A tyrosine on a short helix, with a lysine about one turn along, marks this site on an XRE family transcriptional regulator from the Rhizobium/Agrobacterium group. The binder is a nanobody. Every structure here is computed, and every binding outcome is inferred from those structures without any measurement.

Target: MSKSLSSAEHEQLIRMITRKRHAAGYTQEYVSKAIGQHQSYMAKLETGQRRLDVVEYIAISKVIGFDPAAELQVLATQFDLASFRG

Starting nanobody: QVQLVESGGGLVQAGGSLKVSCAASGRTSSINVTAWFRQAPGKEREFVSGIFEDGSTHYADSVKGRFTISRDNTKNTVSLQMDSLKPEDTAVYYCAAFVLLSGSSSRFDVYVYWGQGTQVTVSS

The predicted pose of the binder on its target:
């Protein structure tokens, strides 16, 4: 699928979301429908088949029930500045 | 606005049954899904079950086959029938309503309303 979605930083974000969904006990289909999307939305997101913008991220955080700002802060401390070179 | 009130919690022996209910009021026509969550002491809140406006239902694996979610549209009430209860089911059970805000510019604008919770205690 598209390689534009395979950055290490994107993968870290998706892994965090996946961990939160699993810990809360949600299915992919439930989260997808709860944010008003087709039932495959979360599956495509979690397998790297689609981009995630900040509005989508916030909607997912509301459905799953995590603090989106706190989790972004954690991710930001993990990002490697060398990988930001573009 | 949507207001949610839970009722029906209590104490029950392992193997027993209990029914919790969630009455919704206010702008209830905007609700996309009504769901039950639970939170045990010292643990994060977790999804239990949800029922969508189209009647479709979803369950967490840990309760599938034991819990049944249903809706009475004439009373704006969503209920969770809990059978074969285990001590691990002990928690505060919260009702939540997920509302998709209408508008052509935002298909991800989700708002969540929470009830105050009802305690379910399963003794061994």

Numbering runs sequentially along each chain, with no antibody scheme. All edits are to the nanobody, and each variant is compared with its parent, the best design so far. At the start, CDR1 and CDR2 meet the helix carrying target Tyr30 and Lys33, the framework lies against target Ala24 to Tyr26, and CDR3 reaches target Ile35, Ala59 and Lys62.

Problem: Does Y111E help or hurt?

Solution: Neither, by prediction. In CDR3, Tyr111 makes no lasting contact, whereas Glu111 forms a salt bridge with target Lys62. An exposed ion pair may only repay the cost of displacing water. The starting design remains the parent.

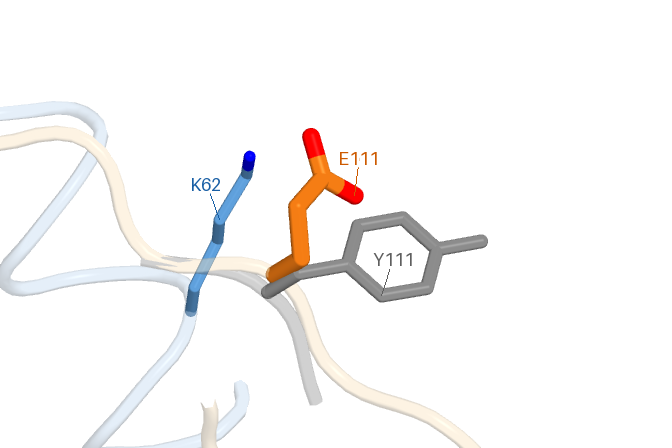
Y111E beside target Lys62, with the old side chain gray, the new one orange and target residues blue. In every panel, a dashed line is a polar contact in that particular model; the text counts only contacts that most of the models share.

Problem: Following F52T/S56D/F108Q, how does the variant compare with the parent?

Solution: It is predicted to bind far worse and is dropped. In the parent, CDR2's Phe52 rests on target Tyr30, Lys33 and Ala34, and Ser56 hydrogen-bonds to that lysine. CDR3's Phe108 covers target Ile35, Gln37, Tyr41, Glu56 and Ala59. The variant cannot be placed reliably. Losing two aromatic rings may be costly, but no edit can be singled out.

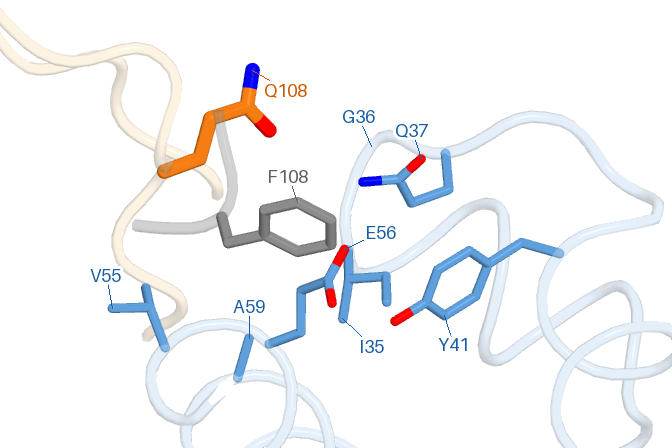
F108Q among target Ile35, Gln37, Tyr41, Val55, Glu56 and Ala59.

Problem: Does the F52P/Y59H/V112P variant have improved binding?

Solution: No, predicted binding declines sharply, and the parent stays. The edits remove the Phe52 ring, alter a CDR2 tyrosine that grazes target Thr27, and replace a CDR3 valine lying against target Lys62. No dependable arrangement emerges. Proline restricts the backbone and lacks an amide hydrogen, so either new proline might distort its loop.

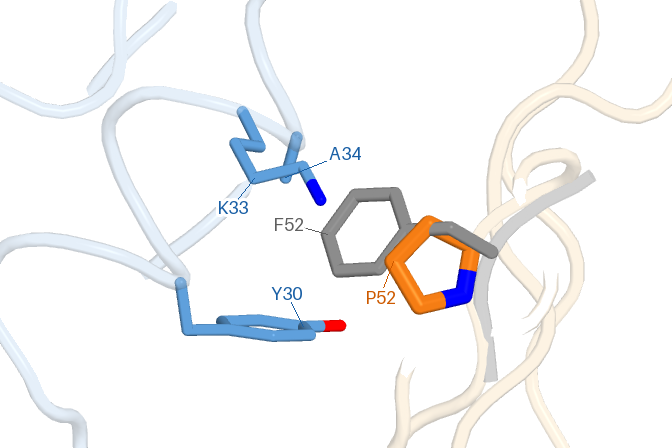
F52P overlaid on the parent's pose, near target Tyr30, Lys33 and Ala34.

Problem: Does L100W/F108Q/V110W help or hurt?

Solution: It hurts badly in the prediction and is discarded. All three original CDR3 side chains touch target Ile35, and Val110 also makes a backbone hydrogen bond to target Lys62. The variant's position is uncertain. Two bulky tryptophans and a polar glutamine plausibly fit this greasy patch poorly.

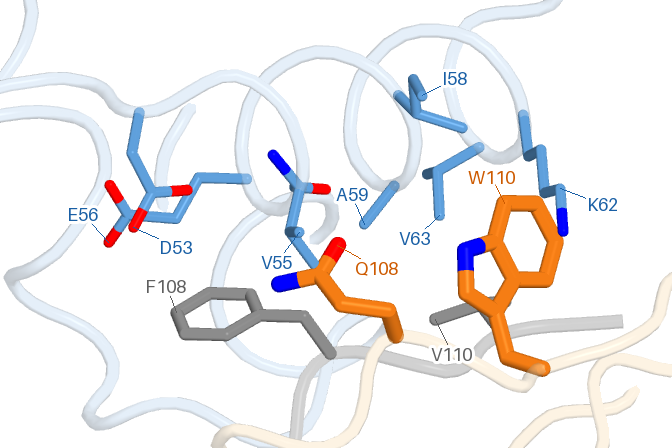
F108Q and V110W overlaid on the parent's pose, near target Val55, Glu56, Ala59, Lys62 and Val63.

Problem: After H58Y/V110I/Y111E, how does binding compare with the parent's?

Solution: It is predicted to be better, and this variant becomes the parent. In CDR2, Tyr58 keeps the histidine's contacts with target Glu29 and Tyr30 and adds Lys33. Ile110 retains target Ile35 and the backbone bond while reaching target Ala59. Glu111 has no persistent partner here and changed little alone, so fuller packing at 58 or 110 is the likelier explanation.

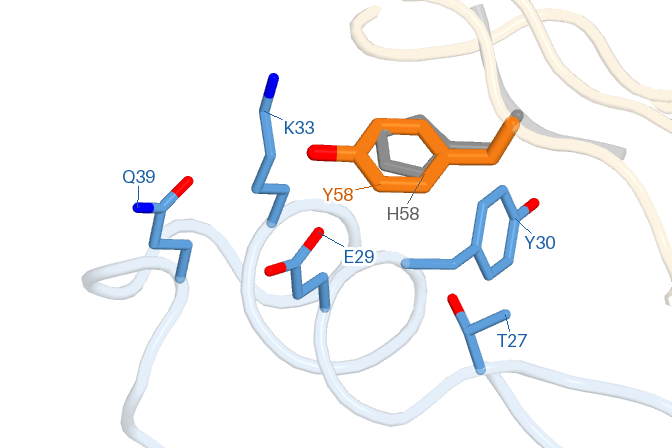
H58Y beside target Thr27, Glu29, Tyr30 and Lys33.

Problem: Does F108L improve binding over the parent?

Solution: No, predicted binding is on a par, and Phe108 stays. Leucine gives up target Gln37 but still covers Ile35, Val55, Glu56 and Ala59. This spot seems to accept a sizeable hydrophobic side chain with or without a ring.

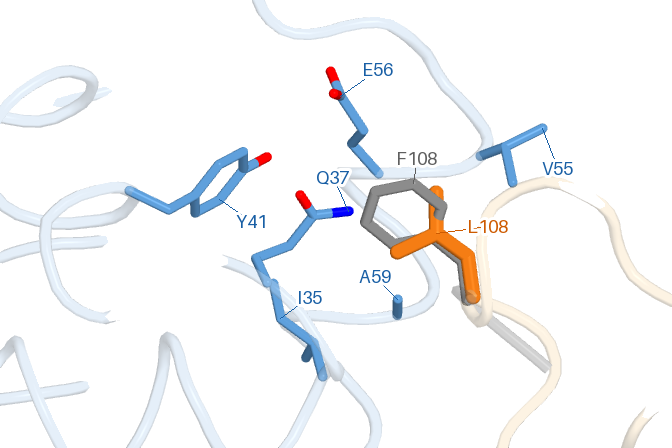
F108L among target Ile35, Gln37, Tyr41, Val55, Glu56 and Ala59.

Problem: Does F98V help or hurt?

Solution: It helps, according to the prediction, and is carried forward. Phe98, at the base of CDR3, presses on target Val63, while valine only brushes target Ala34 and Val63. Meanwhile, Ile110 gains contact with target Lys62, and Glu111 forms a salt bridge to it. The smaller side chain may let the loop settle closer.

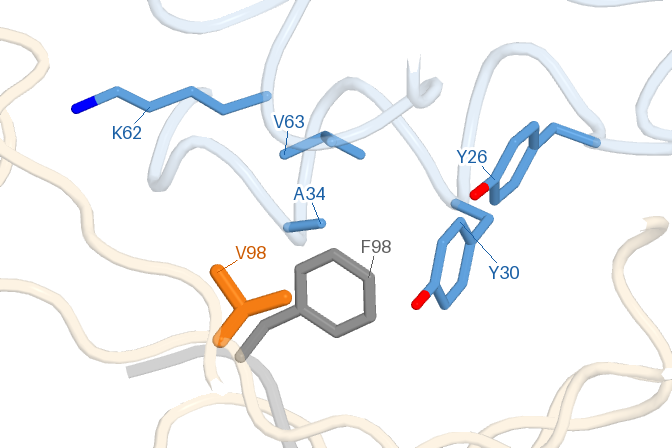
F98V near target Tyr26, Tyr30, Ala34, Lys62 and Val63.

Problem: Following Y58D, how does the variant compare with the parent?

Solution: It is expected to bind far worse, so Tyr58 stays. The tyrosine lies across target Glu29, Tyr30 and Lys33, hydrogen-bonding to Glu29 and Lys33. Aspartate trades these for contact and a hydrogen bond with target Thr27, and puts a negative charge near Glu29. Binder residues 52, 100 and 110 also lose contacts. Lost ring packing and charge repulsion probably both contribute.

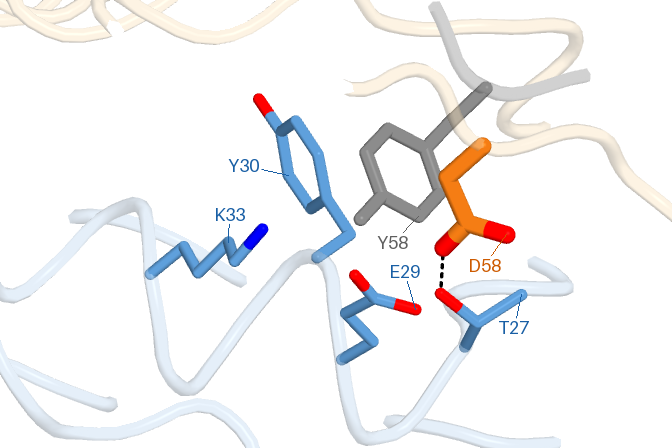
Y58D beside target Thr27, Glu29, Tyr30 and Lys33.

Problem: Does the F52D/L100R/S102P variant have improved binding?

Solution: No, computed binding falls steeply, and the parent is kept. Charges replace Phe52, on the target's Tyr30 helix, and Leu100, against target Gly36. Proline replaces a CDR3 serine with no regular target contact. No trustworthy pose results, so the contacts cannot identify the cause.

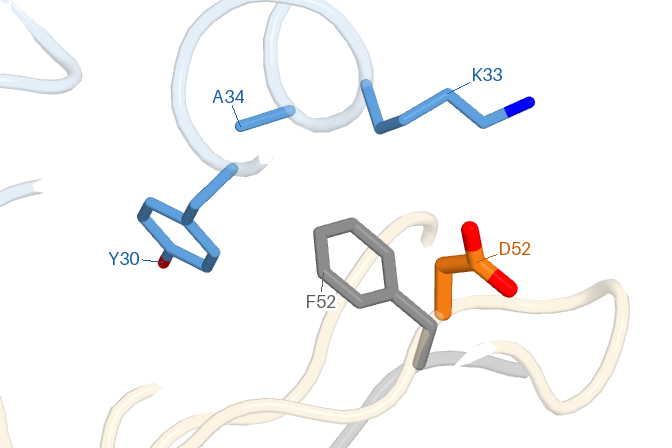
F52D near target Tyr30, Lys33 and Ala34.

Problem: Does F52D/L100R/R107P help or hurt?

Solution: It helps greatly in the prediction, giving a new parent. Asp52 touches only target Lys33, and Arg100 lets go of target Gly36 without finding a steady partner. Arg107 skimmed target Val55, whereas Pro107 skims Ile35 and Gln37. Binder Asn32, Val33 and Val98 gain packing on target Ala34, Lys33 and Val63 respectively, while binder Asn32, Ser56 and Tyr58 lose contacts with Lys33.

This variant and the previous one differ only in whether proline replaces Ser102 or Arg107. That choice matters greatly, perhaps through the shape of CDR3.

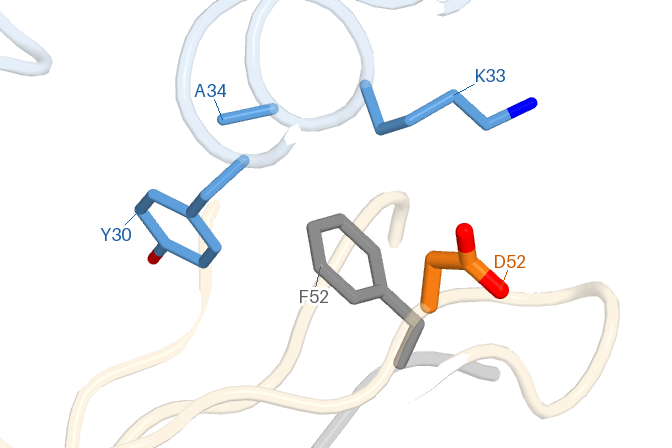
F52D beside target Tyr30, Lys33 and Ala34.

Problem: After D52Y/Y59S/I110V, how does binding compare with the parent's?

Solution: It is predicted to be far worse, and the edits are dropped. A ring replaces the aspartate beside target Lys33, serine replaces the tyrosine grazing target Thr27, and the side chain on target Ile35 and Ala59 shortens. The variant has no clear placement. Crowding at 52 and thinner packing at 110 are both possible causes.

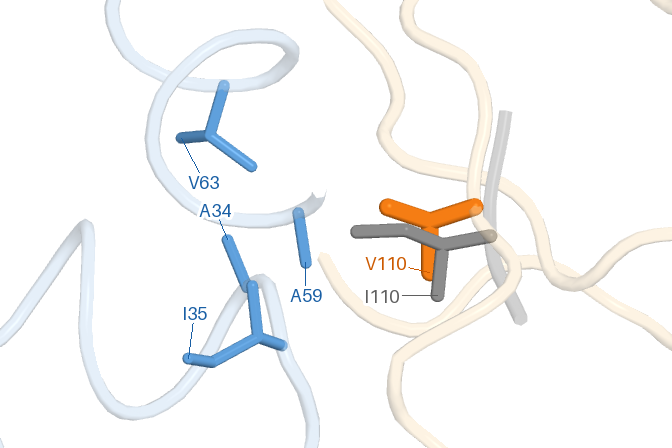
I110V near target Ala34, Ile35, Ala59 and Val63.

Problem: Does D54W/Y58M/S106V improve binding over the parent?

Solution: No, modelled binding declines heavily, and the parent stands. The variant gives up CDR2's salt bridge from Asp54 to target Lys33 and the ring on target Glu29 and Tyr30. Ser106, in CDR3, had only slight contact with target Val55. With the new pose unresolved, the two CDR2 losses are suspects, though neither is isolated.

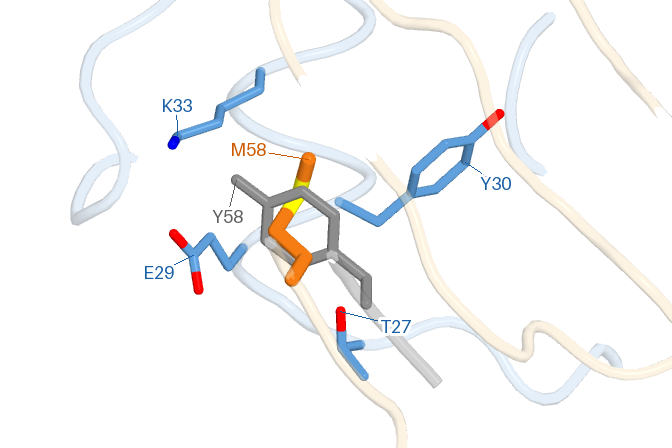
Y58M near target Thr27, Glu29, Tyr30 and Lys33.

Problem: Does N32A/Y59S/F108S help or hurt?

Solution: It is predicted to hurt severely and is set aside. Alanine cannot make the hydrogen bond from CDR1's Asn32 to the backbone of target Ala34. Serine is too small to replace Phe108 across target Gln37, Val55, Glu56 and Ala59, and Tyr59's light touch on target Thr27 is also at stake. The model finds no convincing fit, and the blame cannot be divided.

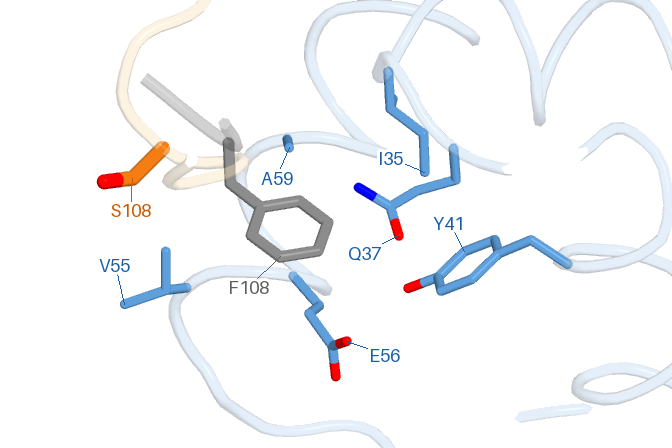
F108S overlaid on the parent's pose, among target Ile35, Gln37, Tyr41, Val55, Glu56 and Ala59.

Problem: Following Y58I, how does the variant compare with the parent?

Solution: It is predicted to bind far worse, so Tyr58 remains. Removing the ring from target Glu29 and Tyr30 is enough to leave the pose in doubt. Since histidine and tyrosine both sit here, while aspartate and isoleucine fare poorly, a flat ring seems to matter more than hydrophobicity alone.

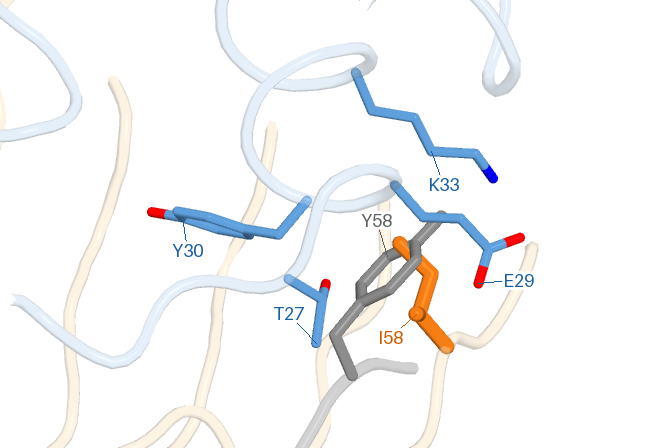
Y58I near target Thr27, Glu29, Tyr30 and Lys33.

Problem: Does the D52F variant have improved binding?

Solution: No, predicted binding drops a long way, and Asp52 is retained. Phenylalanine regains target Tyr30 and Ala34, and binder Asn32, Ser56 and Tyr58 recover their contacts with target Lys33. However, binder Asn32 and Val98 lose packing on target Ala34, and binder Val33 loses Lys33. This single reversal shows that aspartate matters in this parent. It may leave room for closer packing by its neighbors, and its charge suits the lysine, although no salt bridge is seen.

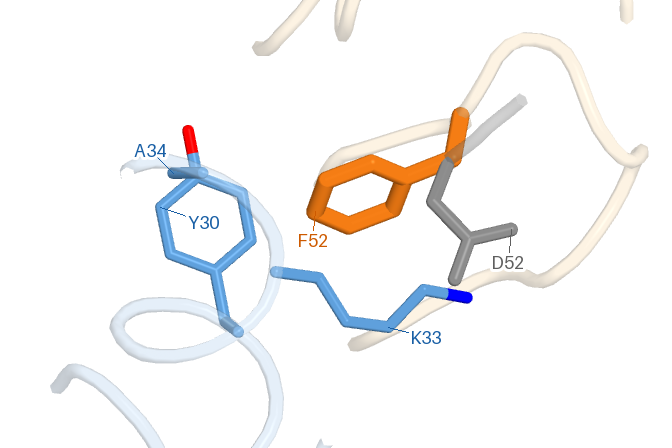
D52F beside target Tyr30, Lys33 and Ala34.

Problem: Does V33W help or hurt?

Solution: It hurts considerably in the prediction and is not kept. CDR1's Val33 nestles against target Tyr30, Lys33 and Ala34. Tryptophan instead lies along target Gly25, Tyr26, Thr27 and Tyr30, hydrogen-bonding to the Gly25 backbone, and the nanobody docks differently. The original space is probably too tight for it.

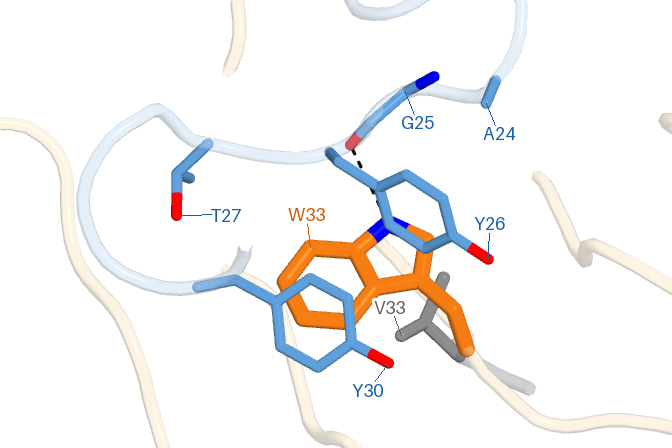
V33W near target Ala24 to Thr27 and Tyr30, with the parent overlaid on the variant's pose.

The best design overall carries F52D/H58Y/F98V/L100R/R107P/V110I/Y111E. It has a confidently modelled interface and is predicted to bind far better than the start.

Final nanobody: QVQLVESGGGLVQAGGSLKVSCAASGRTSSINVTAWFRQAPGKEREFVSGIDEDGSTYYADSVKGRFTISRDNTKNTVSLQMDSLKPEDTAVYYCAAVVRLSGSSSPFDIEVYWGQGTQVTVSS

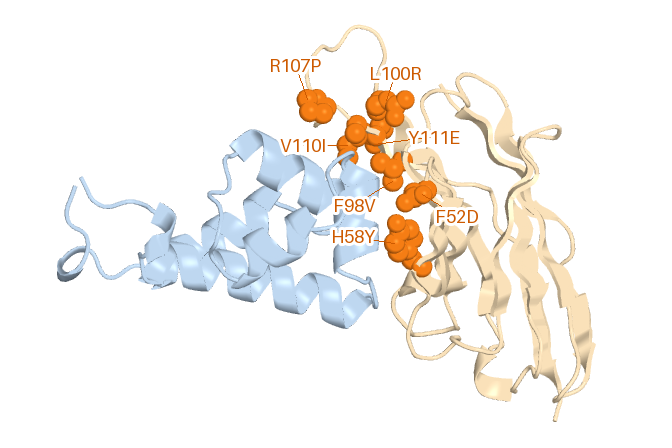
The final complex, with the target pale blue, the binder pale orange and side chains that differ from the start as orange spheres.

Around the target's Tyr30 helix, the predictions favor a ring at binder position 58, a compact hydrophobic side chain at 33 and, in the final setting, aspartate at 52. Binder Asp54 pairs with target Lys33, and Asn32 bonds to the backbone of target Ala34. Framework Phe37 and Phe47 cover target Tyr26, with Phe47 also making a backbone bond to target Ala24, though neither is varied.

In CDR3, the predictions favor valine over phenylalanine at 98 and accept phenylalanine or leucine at 108. The best design also has Ile110 on target Ile35 and Ala59, Glu111 paired with target Lys62, Arg100 and Pro107, all introduced in combinations.

The predictions argue against tryptophan at 33, restoring phenylalanine at 52, and replacing the ring at 58, especially with an acid beside target Glu29. Polar residues at 108 and proline at 102 appear only in poorly faring combinations, so they warrant caution.